The starting design is a 120-residue nanobody set against the translationally-controlled tumor protein homolog of flowering plants. Residues are numbered sequentially along each chain, not by an antibody scheme. All structures and binding changes described here are computed, and none has been measured.

Target sequence: MLVYQDLLSGDELLSDSFTYKELENGVLWEVEGKWVTQGPVDVDIGANPSAEGGEDESVDDTAVKVVDIVDTFRLQEQPPFDKKSFVSYIKKYIKNLTAVLEPEKADEFKKGVEGATKFLLSKLKDLQFFVGESMKDDASVAFAYYKDGATNSTFLYFSHGLKEIKC

Starting nanobody: EVQLVESGGGLVQAGGSLRLSCAASGFTLSNQFAYWYRQAPGKEREWVAAINYNGGITYADSVKGRFTISRDNSKNTVYLQMNSLKPEDTAVYYCNVLAKIKPGRYLEYWGQGTQVTVSS

Predicted complex (target, then binder):
């Protein structure tokens, strides 16, 4: 089993259980995220989950849904970026990633990252943003959106930010 | 109690228009995923349109350019404006909402459905 670990945070973000396609000359990996159903159970209610009343009313017909990638790797959804925040994040990410990549890989990333960034910017208002379980700042982000005609999400990763770990 | 109640269905001639409504109670629709599905007799339920949590909108190919999904947060309602209706649009239309309970986890709600019948 292969796990893809974030080079910047050490968090596990993906595995070979998920098929990816290459985009933007291999700079982006595209992975389908599927909704999976967890049984109708009360979710964690350690905090007051609703001050407005019972969460235990009639959940027999209600299923808990989660995206398989998010559930498997315990990805943490973040607030959306606006354009300014996204550009700032990407500039820091490029700097931090190229500092830890082997020179040949850093060159590959630099050649393709502009195209990948333009692709992400064209979808910016439709993106969801996920970070690894540790929620480390300025680490890799998995970007998710819905393609036309799809009810399942599409996840995008910067491939150069992922380290293959044999388990 | 959480409920989704669809309305606005009915009988219409081909080329006509209908506006479906899905009124939510017991939670707020803002920043939730909202979907319309339909099911024709003897067929599997098929997806029609979606608003994702940040307001992004997608459509099935079969309805692009004819149907418009929208959300009015002040009325806690999702709409499906259906124009240029065809007999093959005849189905029960269902509202489906994924309501976030915490990051990455959603409760799924379905309405009871509203019948749309398009005569030729």
């Amino acid at each position: 089993m292969l796990v893809y670990q974030d080079l910047l945070s050490g968090d596990e973000l993906l595995s070979d259980s998920f098929t990816y396609k290459e985009l933007e000359n291999g700079v982006l990996w595209e992975v389908e995220g599927k909704w999976v159903t967890q049984g109708p159970v009360d979710v964690d209610i350690g905090a007051n989950p609703s001050a407005e009343g019972g969460e235990d009313e009639s959940v027999d017909d209600t299923a808990v849904k989660v995206v398989d990638i998010v559930d498997t790797f315990r990805l943490q959804e973040q607030p959306p970026f606006d354009k300014k925040s996204f550009v700032s994040y990407i500039k820091k990410y490029i700097k931090n990633l190229t500092a830890v990549l082997e020179p040949e890989k850093a060159d590959e990333f630099k050649k393709g990252v502009e195209g990948a960034t333009k692709f992400l910017l064209s979808k910016l208002k439709d993106l969801q943003f996920f970070v690894g379980e540790s929620m480390k700042d300025d680490a890799s982000v998995a970007f998710a959106y819905y393609k036309d005609g799809a009810t399942n999400s599409t996840f995008l990763y910067f491939s150069h930010g992922l380290k293959e770990i044999k388990c | 109690e959480v409920q989704l109640v669809e309305s606005g269905g009915g009988l219409v001639q081909a080329g006509g228009s209908l506006r479906l409504s899905c009124a939510a109670s017991g939670f707020t629709l803002s920043n939730q995923f909202a979907y319309w599905y339909r099911q024709a007799p003897g067929k599997e339920r098929e997806w029609v349109a979606a608003i994702n949590y940040n307001g992004g909108i997608t459509y099935a190919d079969s309805v692009k350019g004819r149907f418009t999904i929208s959300r009015d947060n002040s009325k806690n309602t999702v709409y499906l404006q259906m124009n240029s209706l065809k007999p093959e649009d005849t189905a029960v239309y269902y509202c489906n909402v994924l309501a976030k309970i915490k990051p990455g986890r959603y409760l799924e709600y379905w309405g009871q459905g509203t019948q749309v019948t398009v005569s030729s």

The nanobody's CDR3 runs alongside the target's Thr62 to Lys65, where binder residues Tyr106 and Glu108 make backbone hydrogen bonds to Lys65 and Ala63. Nearby, the binder's Phe33, Leu98 and Tyr106 gather around the target's Trp35. CDR2 and the framework cover a second patch, comprising the target's Gln128, Tyr146 and the loop from Asp148 to Thr151. Every mutation is in the binder, and each mutant is compared with the reference, the best design up to that point.

The first mutant changes Thr58 to Ile in CDR2 and is predicted to be strongly deleterious. Threonine rests against the target's Asp148, whereas with isoleucine the nanobody has no reliable placement. A larger, purely hydrophobic side chain probably fits poorly beside this acidic loop.

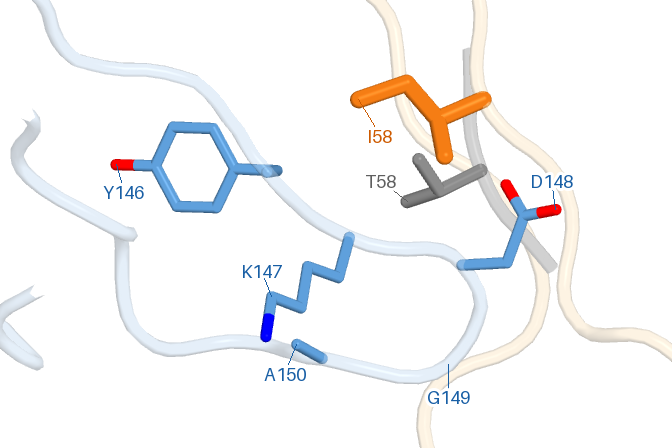
Thr58 to Ile near the target's Asp148 and Gly149, with the old side chain gray, the new one orange and target residues blue. Throughout, dashed lines are the polar contacts of just the one model drawn; the description keeps to bonds found in a majority of the models.

With Tyr53 to Leu in CDR2 and Ile101 to Thr in CDR3, the modelled interface improves greatly. Leucine lies against the target's Gln128, as tyrosine did, and position 101 has no lasting target contact before or after. The contacts do not explain the gain or show which mutation supplies it. Both enter the reference.

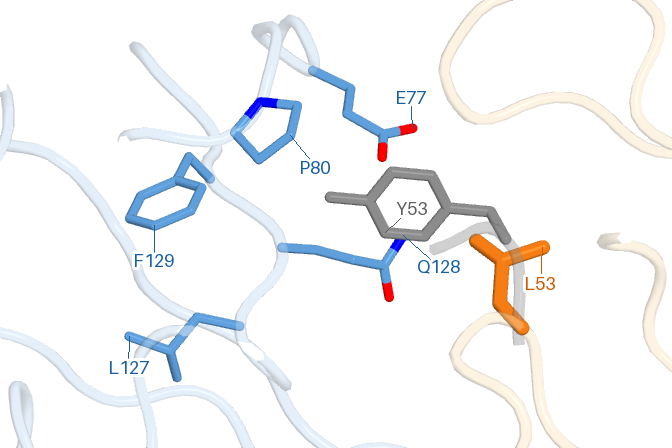
Tyr53 to Leu beside the target's Leu127, Gln128 and Phe129.

Combining Tyr59 to Phe with Pro103 to Leu is expected to reduce affinity. Position 59 loses its faint contact with the target's Gly149, and position 103 goes from grazing Glu77 to grazing Gln76. The binder's Gly104 also loses a backbone hydrogen bond to Glu77. Removing the rigid proline may loosen CDR3, though either mutation could be responsible.

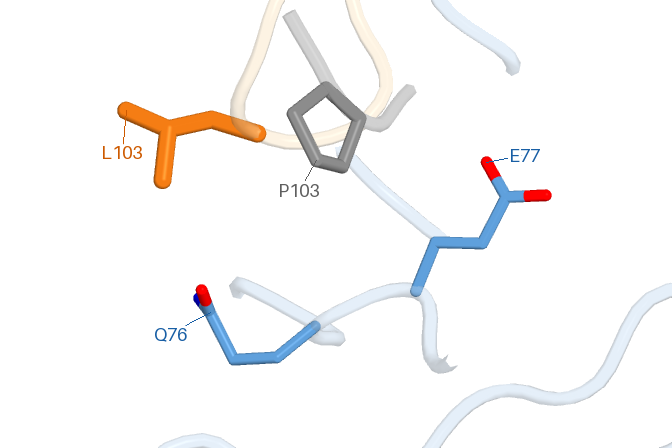
Pro103 to Leu near the target's Gln76 and Glu77.

Phe33 to Tyr in CDR1, together with Asn52 to Phe in CDR2, is predicted to be highly beneficial. Tyr33 keeps the ring packing on the target's Trp35 and Tyr146 and adds hydrogen bonds to Gln128 and Tyr146. Phe52 offers Tyr146 a broader nonpolar face than asparagine did. The binder's Thr58 also gains hydrogen bonds to Asp148 and the Gly149 backbone.

A fuller aromatic cluster with new polar anchors plausibly outweighs two losses in CDR3, the Gly104 bond to the target's Glu77 and the packing of Arg105 on its Val66. The pair is carried forward, with their individual shares unknown.

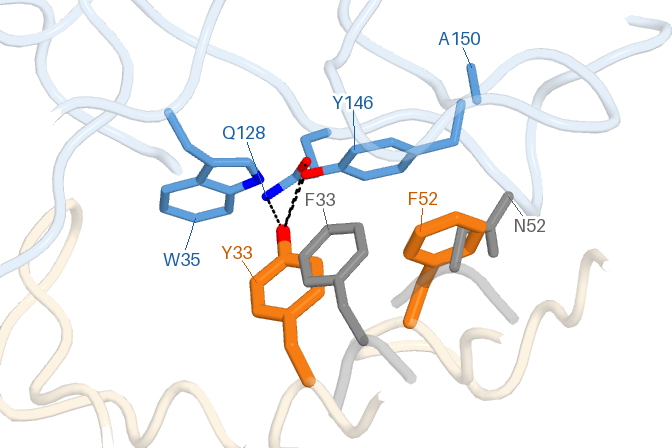
Phe33 to Tyr and Asn52 to Phe among the target's Trp35, Gln128 and Tyr146.

A mutant carrying Tyr106 to Val and Tyr109 to Phe scores far below this new reference. Tyr106 had leaned on the target's Trp35 while bonding to the Lys65 backbone, and Tyr109 had no stable contact. No dependable binding mode remains, perhaps because valine is too short to cover the tryptophan.

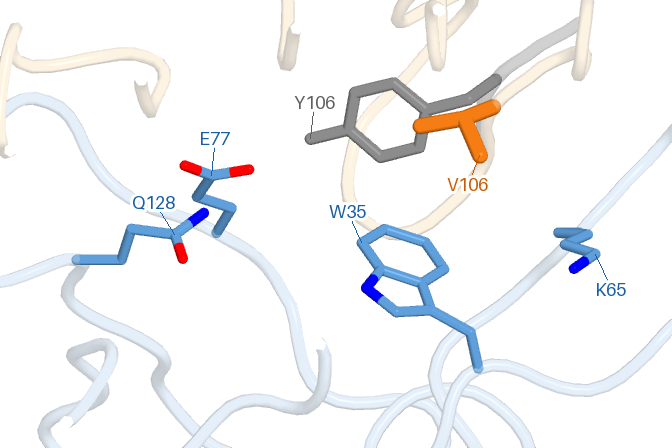
Tyr106 to Val beside the target's Trp35 and Lys65.

Changing Gly104 to Tyr is predicted to be harmful. Glycine only brushes the target's Lys65, Val66 and Glu77, while tyrosine settles against Val70 and the nanobody shifts. Making room for the ring seems to cost more than the new contact returns.

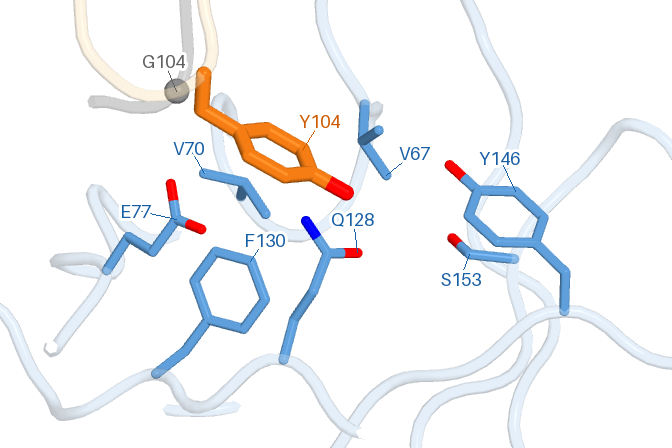
Gly104 to Tyr with the target's Val67, Val70 and Glu77.

When Pro103 to Arg accompanies Tyr106 to Leu, the modelled interface deteriorates sharply. Arginine might look like a partner for the target's Glu77, which the proline skims, but the complex cannot be placed with confidence. Leucine may be a poor substitute for a flat ring on the target's Trp35, and losing proline may compound the damage.

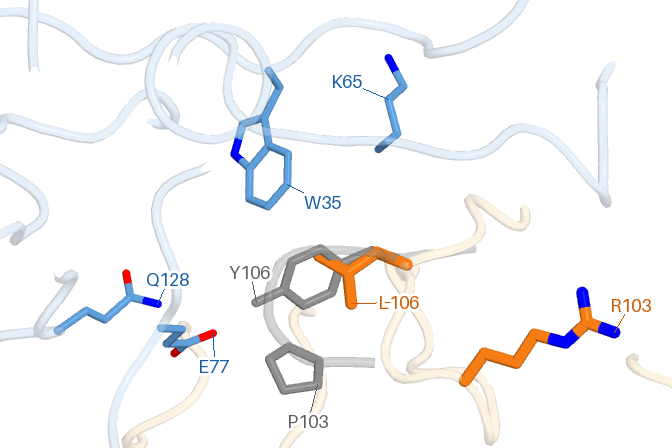
Tyr106 to Leu and Pro103 to Arg, overlaid on the reference pose, near the target's Trp35, Lys65 and Glu77.

On its own, Tyr59 to Arg is expected to reduce affinity substantially. Both side chains make only glancing contact with the target's Gly149, so the contacts leave this unexplained. The tyrosine may help support the nanobody's own structure.

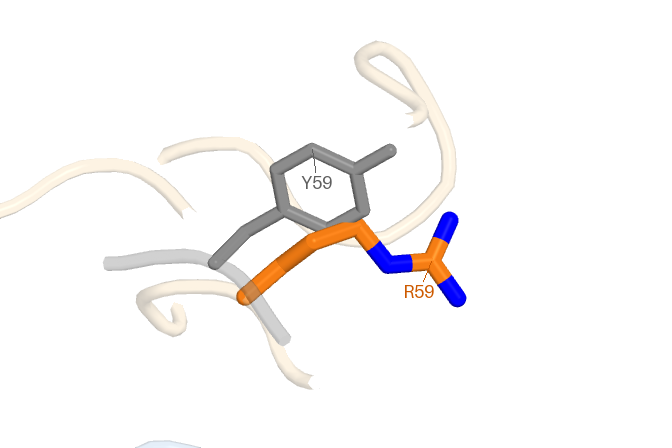
Tyr59 to Arg, with no target residue close enough to be drawn.

Pairing Phe52 to Arg with Leu107 to Gln is predicted to be very harmful. The new residues still meet the target's Tyr146 and Thr62, and they add hydrogen bonds to the backbones of Ala150 and Ala63, respectively. However, the binder's Tyr33 loses its bond to Tyr146, its Thr58 loses the bond to Asp148, and its Tyr35 leaves Thr151. The added polar contacts appear to disturb a better arrangement.

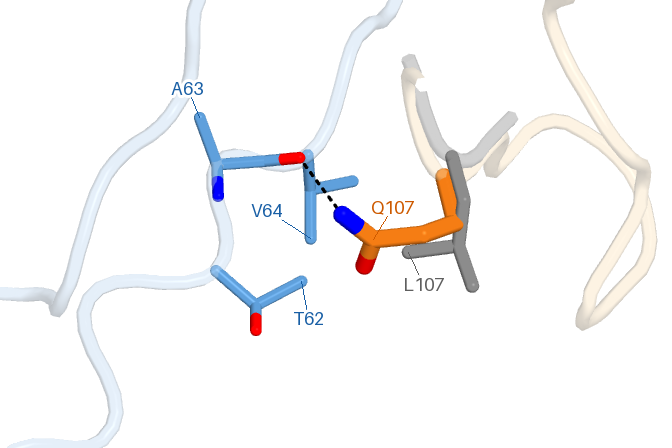
Leu107 to Gln beside the target's Thr62, Ala63 and Val64.

The mutant with Tyr59 to His and Glu108 to Arg falls well below the reference in predicted binding. Besides its backbone bond to the target's Ala63, Glu108 had formed a salt bridge with Lys65. Arginine would put like charges together, which may be why no credible pose emerges, although losing Tyr59 could matter too.

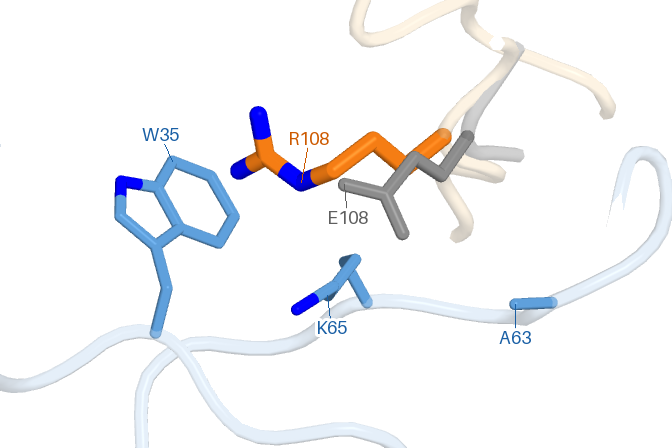
Glu108 to Arg, overlaid on the reference pose, near the target's Trp35, Ala63 and Lys65.

Phe52 to Gly plus Tyr109 to Leu is predicted to be severely deleterious. The nanobody's position becomes uncertain. Since Tyr109 had no persistent contact, the likelier cause is glycine leaving a gap where a ring covered the target's Tyr146.

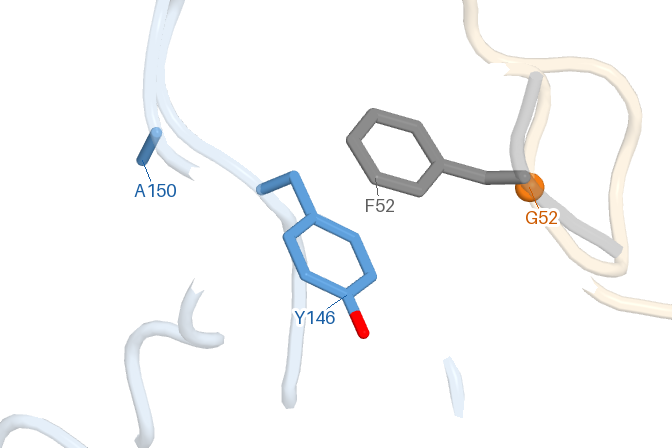
Phe52 to Gly near the target's Tyr146 and Ala150.

The modelled interface deteriorates markedly with Leu98 to Glu and Lys100 to Arg. Leu98 had nestled against the target's Trp35 and Lys65, and Lys100 had paired with Glu77, but the mutant has no trustworthy pose. Arginine preserves the positive charge, so suspicion falls mainly on placing a carboxylate against the tryptophan.

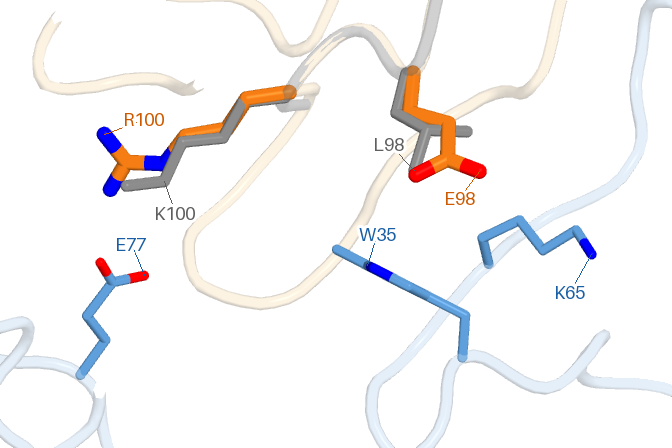
Leu98 to Glu and Lys100 to Arg, overlaid on the reference pose, with the target's Trp35, Lys65 and Glu77.

Making Tyr33 to Thr alongside Thr58 to Arg is expected to reduce affinity greatly. One mutation removes the ring that bridges the target's Trp35 and Tyr146. The other puts a long side chain where a compact one bonded to Asp148 and Gly149. Either could account for the lack of a well-defined complex.

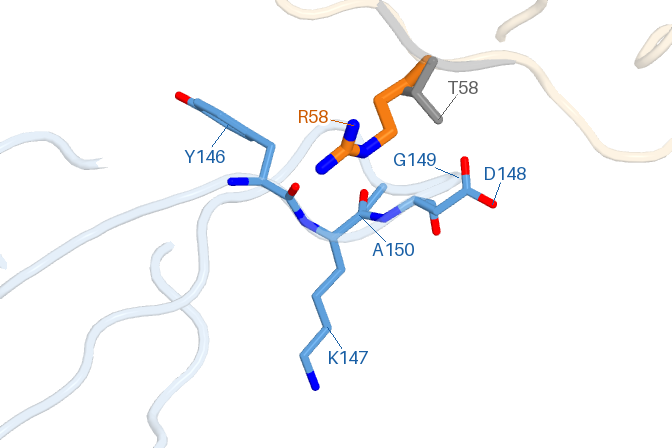
Thr58 to Arg, overlaid on the reference pose, beside the target's loop around Asp148 and Gly149.

Phe52 to His with Thr58 to Asn scores far below the reference. Histidine still contacts the target's Tyr146, while asparagine trades threonine's hydrogen bonds for ones to the Lys147 and Ala150 backbones. The binder's Tyr35 again comes away from Thr151. This patch seems to need a particular fit, beyond simply an aromatic and a polar group.

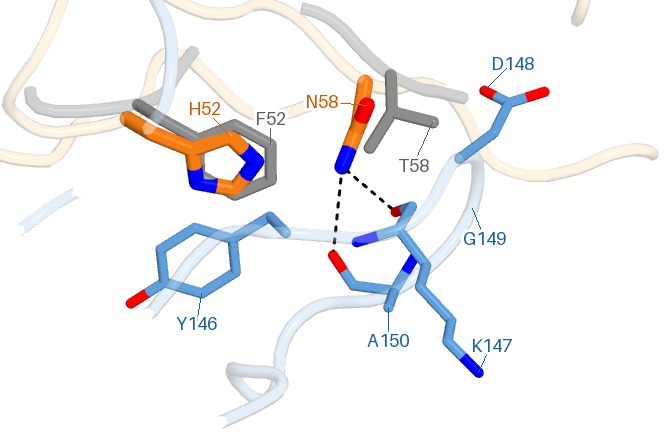
Thr58 to Asn and Phe52 to His against the target's Tyr146 to Ala150.

Leu98 to His combined with Tyr106 to Phe is predicted to be highly harmful. Both original residues sit on the target's Trp35 and contact Lys65, and without them the placement is unreliable. Histidine may be too polar for this spot, or the tyrosine hydroxyl may matter in a way the contacts do not reveal.

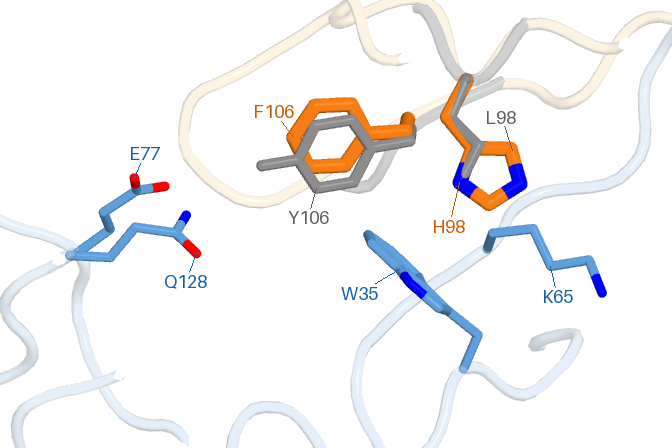
Tyr106 to Phe and Leu98 to His, overlaid on the reference pose, around the target's Trp35 and Lys65.

Returning Leu53 to Tyr is expected to enhance affinity. Leucine by now scarcely reaches the target's Gln128, whereas tyrosine packs against it. This apparently outweighs two lost hydrogen bonds, from the binder's Tyr33 to Gln128 and from its Asn54 to the Lys125 backbone. The mutation is kept. It also hints that Thr101 drove the earlier paired gain, although the surroundings have since changed.

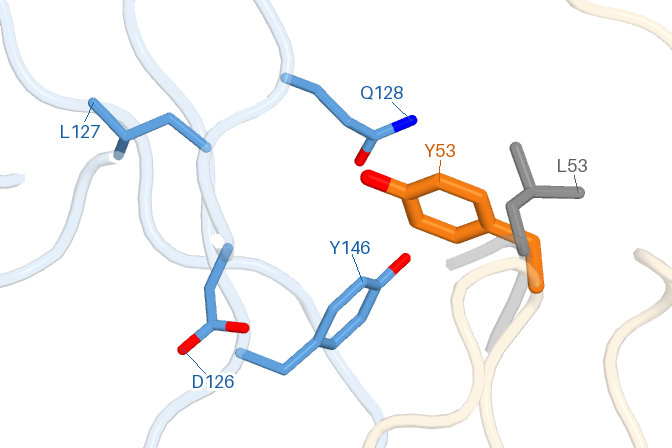
Leu53 to Tyr beside the target's Asp126, Leu127 and Gln128.

That mutant is the best design overall, with a confidently modelled interface and predicted binding far above the start. It differs by Phe33 to Tyr, Asn52 to Phe and Ile101 to Thr.

Final nanobody: EVQLVESGGGLVQAGGSLRLSCAASGFTLSNQYAYWYRQAPGKEREWVAAIFYNGGITYADSVKGRFTISRDNSKNTVYLQMNSLKPEDTAVYYCNVLAKTKPGRYLEYWGQGTQVTVSS

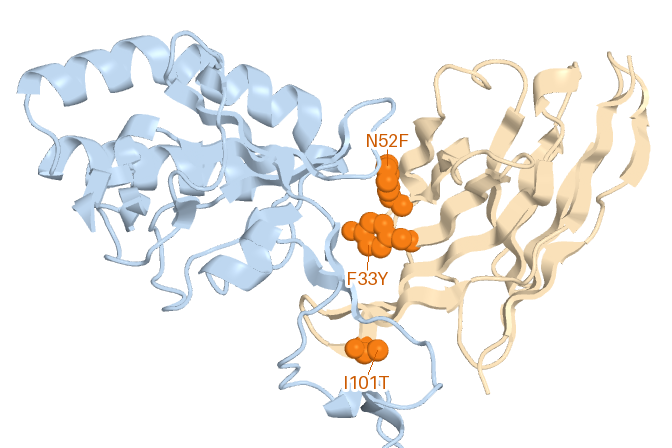
The final complex, with the target pale blue, the binder pale orange and side chains that differ from the start as orange spheres.

The predictions favor a binder that covers the target's Trp35 and Tyr146 with aromatic and hydrophobic side chains: Tyr33, Phe52, Leu98 and Tyr106, with Tyr53 next door on Gln128. At the target's Asp148 loop they favor a compact Thr58, flanked by the binder's Tyr35, Trp47 and Lys64. CDR3 does best keeping its backbone bonds to the target's Ala63 and Lys65, with Leu107 on Thr62, an acidic Glu108 facing Lys65 and a basic Lys100 facing Glu77.

They disfavor enlarging positions 58 or 104 and replacing Tyr59. With less certainty, since those mutations came in pairs, they also disfavor shrinking the aromatic residues, putting charged or polar groups at 52 or 98, and reversing the charge at 108.